Substitutions in a minibinder against a bacterial transcriptional activator domain-containing protein

A glutamate on a target helix, flanked by two more glutamates, gives this binding site its acidic character. The target is a bacterial transcriptional activator domain-containing protein from Bacteroidota, and the binder is a helical protein of 81 residues. All structures and outcomes here are computed, and none has been checked by experiment.

Target sequence: MTYDQFSASLTASAPPASFSPLLRALWHAARSEWKQAHELAQENESDAAHNWLHAYLHRLEGDRSNAAYWYRRASRPVFQGTLADELREMLLAQLQKE

Starting binder: MSAAERTEIRILKGRIRAAIRRLEELLEETDLTEEEVEEVEEMIKRARKALKTRSIKRLERMLDEAMDLISRIKKANGQPV

Co-folded model of the target and the binder:
Amino acid sequence: MTYDQFSASLTASAPPASFSPLLRALWHAARSEWKQAHELAQENESDAAHNWLHAYLHRLEGDRSNAAYWYRRASRPVFQGTLADELREMLLAQLQKE
Amino acid sequence: MSAAERTEIRILKGRIRAAIRRLEELLEETDLTEEEVEEVEEMIKRARKALKTRSIKRLERMLDEAMDLISRIKKANGQPV
Repeated sequence: MTYDQFSASLTASAPPASFSPLLRALWHAARSEWKQAHELAQENESDAAHNWLHAYLHRLEGDRSNAAYWYRRASRPVFQGTLADELREMLLAQLQKE
Repeated sequence: MSAAERTEIRILKGRIRAAIRRLEELLEETDLTEEEVEEVEEMIKRARKALKTRSIKRLERMLDEAMDLISRIKKANGQPV
């Protein structure tokens, strides 16, 4: 699916049933639904893409120690751009793989 | 019930089963207080009962409560959340 198709889904009341667990988490993150995104990110601690989103969510809330932990688990440095840029990069990377 | 609703129930139950496994791991691998053990065991019992329902709202509430407990216990025991 394309970035524009993903963006169009954000007006629905729930993530599409066909979305992978990580796309559901990104859907909630894009809607500023931190708790739901965080719960989904927590469900897979061995996947680098989940760990990147997990780190992002703690960066967003200002929890620097948890963010640093999850960036390390994702094998990534702390993101140096804006939160909006990071969310877009994570989403584009995941959509390319799916 | 619609196909979309059946799919959502299946997804929610899978997530609840994963939460039960994480709660069981806390019992086995973390030095919990007596109060924490009681809370975890009660949550597992409630979550197993919820798996017998087909109410999306009940399943959503159960998952939310289980995940909140996992996070609270991990934080109280110095584990990353």

At the start, binder helix 1 forms salt bridges from E8, R15 and R22 to target R24, E43 and E45, respectively. On helix 3, K74 pairs with target E45, while D64 and D68 pair with target K35. The binder's terminal loop reaches the target through P80 and V81. Each mutant is made from the running best, and residues belong to the binder unless marked as the target's.

1. Q79I vs. the running best: predicted stronger. Neither side chain at this loop position keeps contact with the target, so any effect is probably indirect. Elsewhere, R15 gains a salt bridge to target E39, and A18 and R22 engage target E43, while the bridges to target R24 and K35 disappear. Q79I is carried forward.

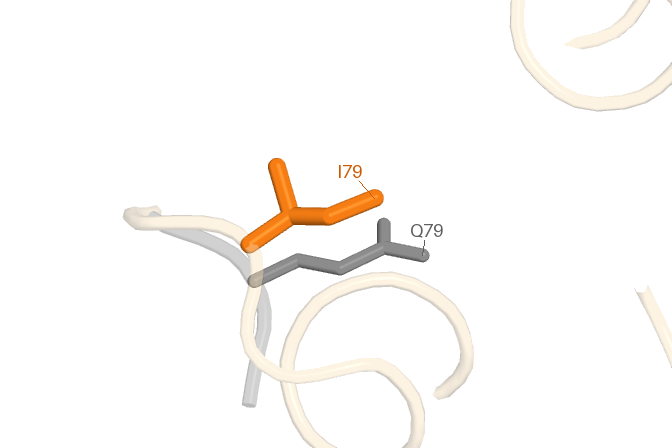
Q79I, with the old side chain gray and the new one orange; target residues, blue in close-ups, are too distant to appear here. These views use one predicted model apiece and draw its polar contacts as dashes; a bond that most other predictions lack is treated as absent in the text.

2. With V81R, the predicted hold of the binder on the target loosens greatly. The last residue keeps its backbone hydrogen bonds to target H38 and H54 but loses the one to target Q42. That loss alone need not explain the result; a long, charged side chain may suit this spot less than a compact, nonpolar one. V81 stays.

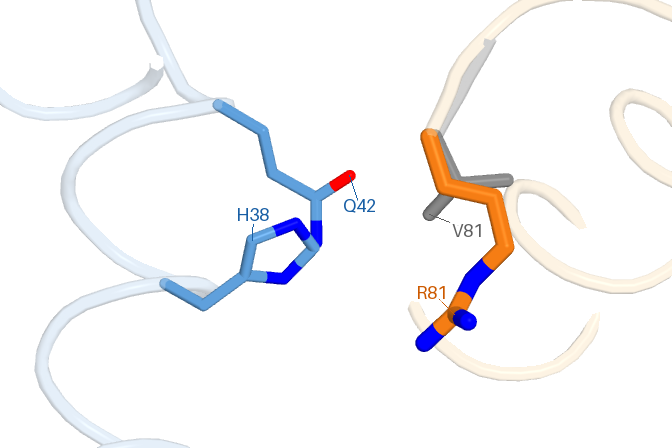
V81R beside target H38 and Q42.

3. Consider I11V, R22V and P80R. Relative to the running best, the predicted affinity is sharply lowered, and the binder cannot be placed reliably. Previously, I11 of helix 1 rested against target A17, R22 engaged target E43 and E45, and P80 lay against target Y69. Any of the substitutions could be responsible, and none is kept.

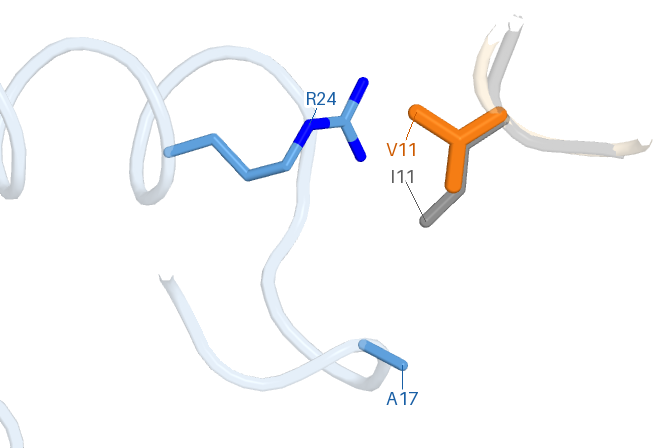
I11V laid onto the earlier design's pose, with target A17 and R24.

4. K74I vs. the running best: predicted much weaker. No dependable bound arrangement emerges. Isoleucine cannot replace the lysine's salt bridge to target E45, which suggests that this charge pair helps position helix 3. K74 is retained.

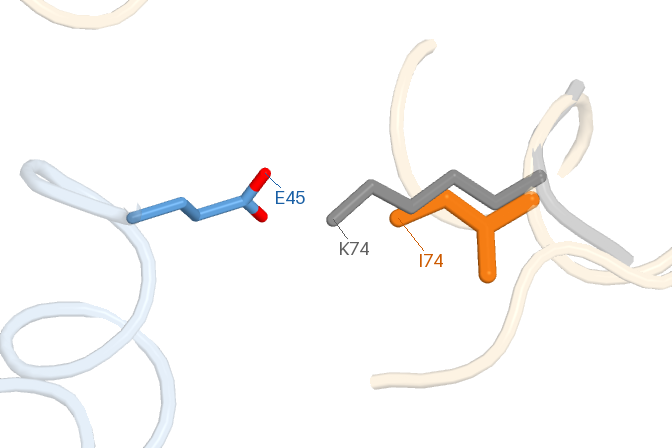
K74I laid onto the earlier design's pose, with target E45.

5. With I11W, K74R and P80W, the modelled hold loosens greatly, and the binder's position becomes uncertain. Arginine preserves the charge that paired with target E45, but bulky tryptophans replace the residues that touched target A17 and Y69. Crowding is plausible, although the three effects cannot be separated. The mutant is set aside.

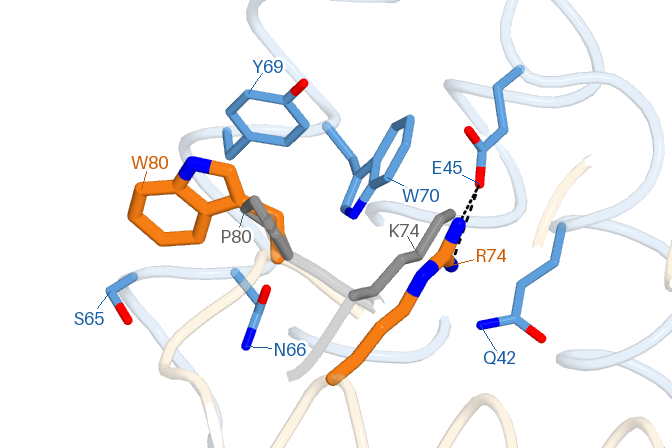
P80W and K74R, with target residues including E45, Y69 and W70.

6. Consider G14E, E25M and V81I. Relative to the running best, the predicted affinity is greatly raised. On helix 1, E14 makes a salt bridge to target R24 where glycine had no lasting contact. M25 only grazes target E45 but removes a negative charge from beside it. I81 keeps the backbone bonds to target H38 and H54, though not Q42, and R22 shifts to target Q42. Better charge matching may explain the gain, but no substitution is isolated. All three are carried forward.

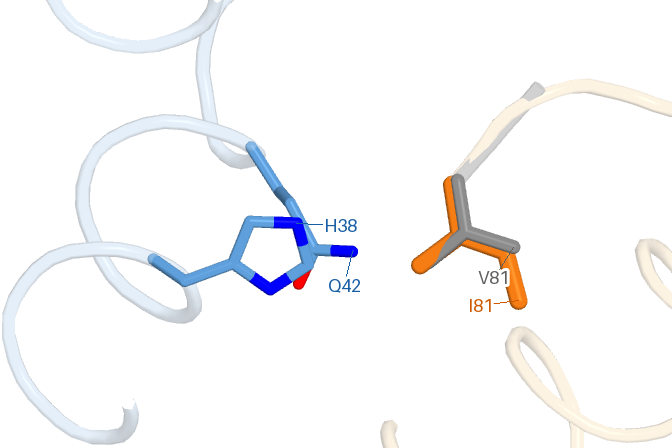
V81I beside target H38 and Q42.

7. E14L, A18L and M25I vs. the running best: predicted much weaker. Along helix 1, L14 trades the salt bridge with target R24 for packing against target P21, L18 reaches target N44 as well as E43, and I25 has no lasting contact. E8 and I11 gain contacts too, but the additions apparently fail to offset the lost pairing or the extra bulk. None of the three is kept.

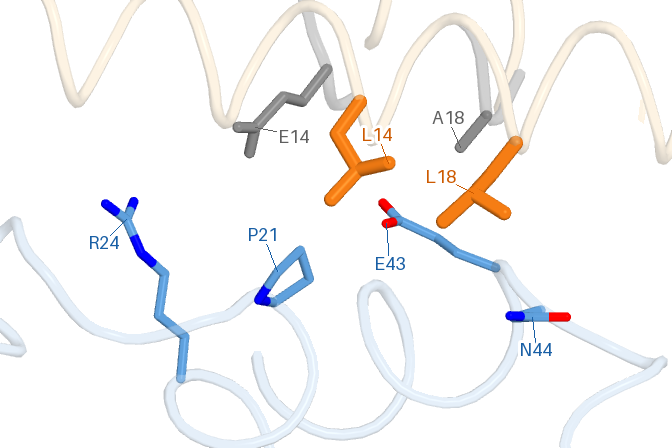
A18L and E14L, with target P21, R24, E43 and N44.

8. With P80S, the predicted hold loosens greatly. Serine still touches target Y69, and it adds packing with target W70 and a hydrogen bond to target N66, so the contacts do not explain the loss. Proline restricts backbone rotation and may hold the loop in a shape suited to binding. P80 stays.

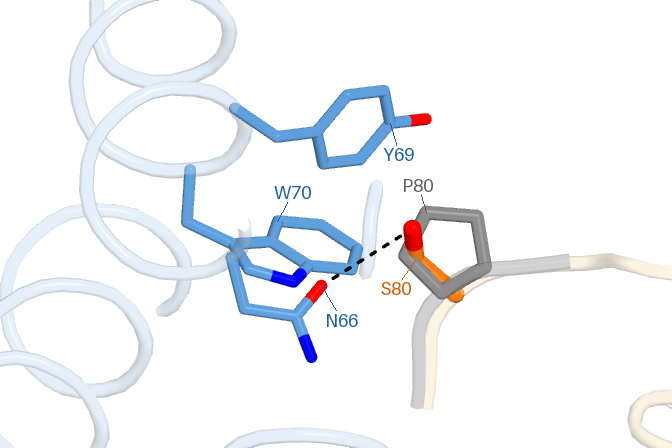
P80S among target N66, Y69 and W70.

9. Consider R15M. Relative to the running best, the computed affinity is sharply lowered, with no trustworthy placement of the binder. From helix 1, R15 pairs with target E39 and E43 and lies against target L40. Methionine offers a long side chain without the charge, so the salt bridges are probably what is missed. R15 is retained.

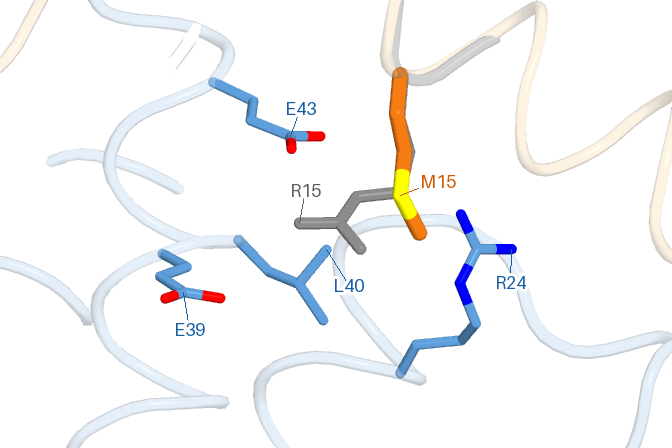
R15M laid onto the earlier design's pose, with target R24, E39, L40 and E43.

10. E14G, M62I and I79Q vs. the running best: predicted weaker. Glycine gives up the salt bridge to target R24, against which I11 now settles. Positions 62, in helix 3, and 79, in the loop, have no stable target contact before or after. The lost bridge is a plausible cause, but the mutant also undoes the favorable Q79I. It is dropped.

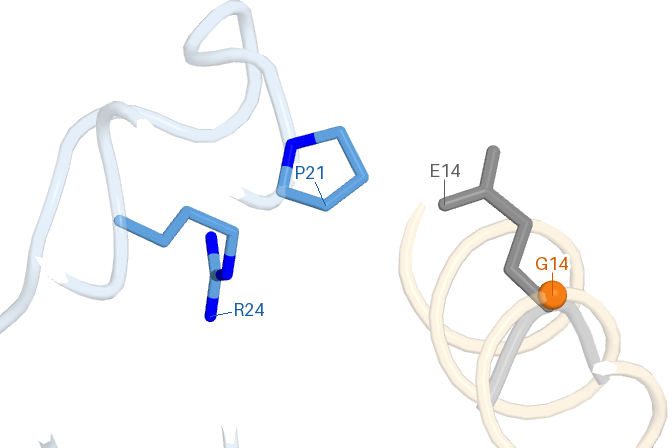
E14G near target P21 and R24.

11. With R22Q, the modelled hold loosens greatly. On helix 1, R22 lies against target Q42 and hydrogen-bonds to its backbone, whereas glutamine only brushes target Q42 and E43. M67 picks up packing with target Q42, but this apparently cannot replace arginine's reach and positive charge. R22 stays.

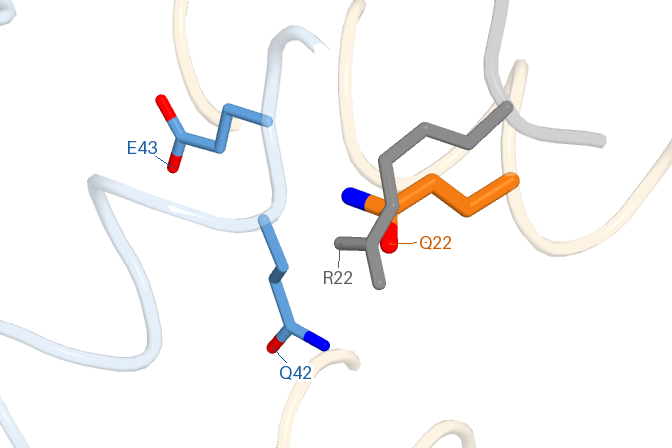
R22Q beside target Q42 and E43.

12. Consider I81G. Relative to the running best, the predicted affinity is lowered. Glycine keeps the backbone bonds to target H38 and H54 and adds one to target Q42, so hydrogen bonding does not account for the decline. A branched side chain may help by limiting the motion of the chain end. I81 is retained.

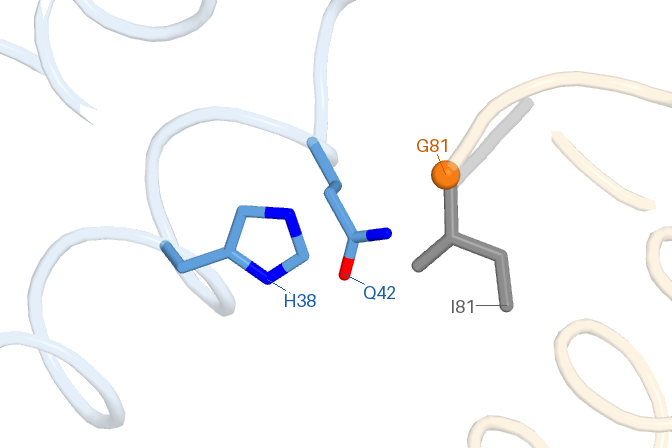
I81G beside target H38 and Q42.

13. T7E, R58E and I81Y vs. the running best: predicted much weaker. Position 7 in helix 1 still skims target A17, and position 58 in helix 3 remains out of steady contact. Y81 adds backbone bonds to target Q42 and H58, but R15 loses its bridge to target E39, and A18 leaves target E43. Added negative charge or the bulky ring may disturb the fit. The mutant is discarded.

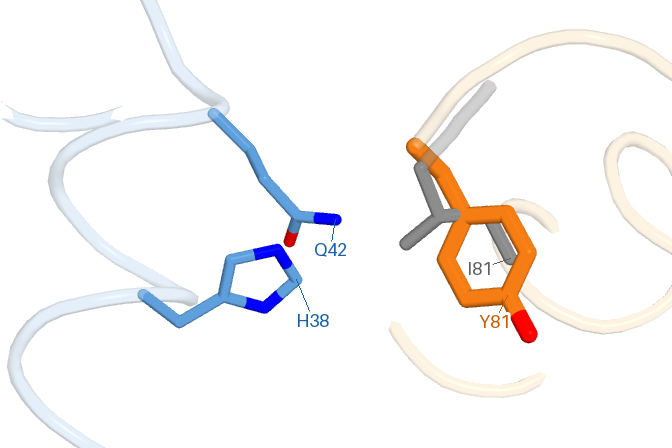
I81Y beside target H38 and Q42.

14. With A19Q, the predicted hold tightens. Alanine at this helix 1 position has no lasting contact, whereas glutamine lies against target E43 and hydrogen-bonds to it. Its neutral amide can donate a hydrogen bond to a carboxylate, which probably explains the gain. A19Q is carried forward.

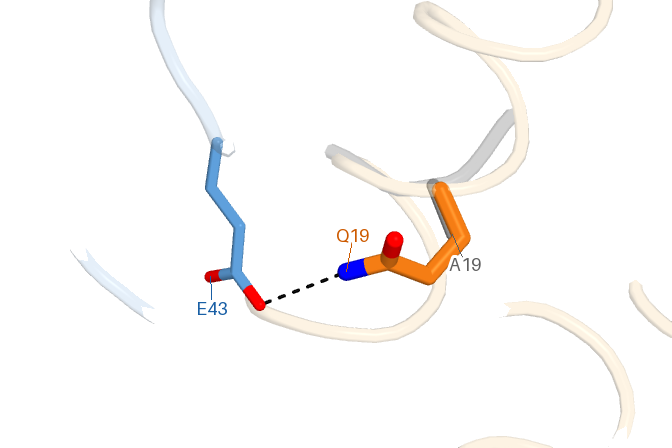
A19Q beside target E43.

15. Consider R15N, A18E and I81R. Relative to the running best, the expected affinity is sharply lowered, and no reliable complex emerges. N15 cannot form the salt bridges to target E39 and E43, and E18 puts an acid where alanine touched target E43. R81 replaces the residue whose backbone bonded to target H38, Q42 and H54, repeating a choice already disfavored. All may contribute, and none is kept.

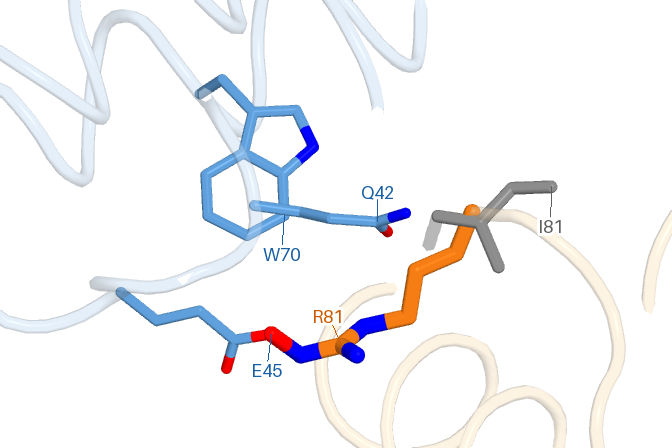
I81R with target Q42, E45 and W70.

16. R22E vs. the running best: predicted much weaker, with no well-defined binding mode. Glutamate cannot donate arginine's hydrogen bond to the backbone of target Q42, and it is probably repelled by target E43 and E45. R22 stays.

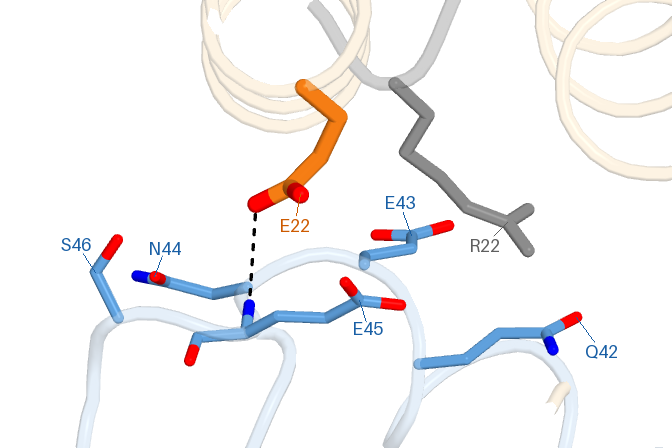
R22E with target Q42, E43, N44, E45 and S46.

The best design overall is mutant 14, which carries G14E, A19Q, E25M, Q79I and V81I. It is predicted to bind far more strongly than the starting binder, and its interface is modelled with confidence.

Final binder: MSAAERTEIRILKERIRAQIRRLEMLLEETDLTEEEVEEVEEMIKRARKALKTRSIKRLERMLDEAMDLISRIKKANGIPI

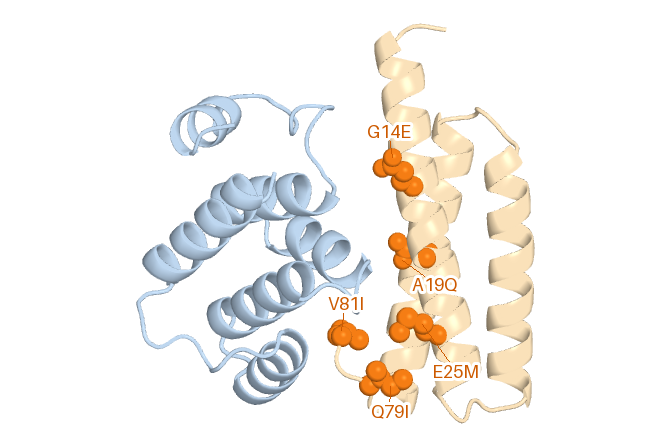
The final complex, with the target pale blue, the binder pale orange and the side chains that differ from the start as orange spheres.

The predictions favor positive charges and hydrogen-bond donors facing the target's acidic patch: R15 for target E39 and E43, Q19 for target E43, R22 for the backbone of target Q42, and K74 for target E45. A18 and M67 supply packing against target E43 and E39, respectively. E14 and the uncharged M25 are supported only as part of a group, and the E14 bridge to target R24 is not among the final contacts. In the terminal loop, the predictions prefer isoleucine at 79, proline at 80 against target Y69 and W70, and a branched, nonpolar residue at 81, whose backbone bonds to target H38, Q42 and H54. They disfavor removing the charge at 15, 22 or 74, placing acids beside the target's glutamates, replacing P80, and ending the chain in arginine or glycine.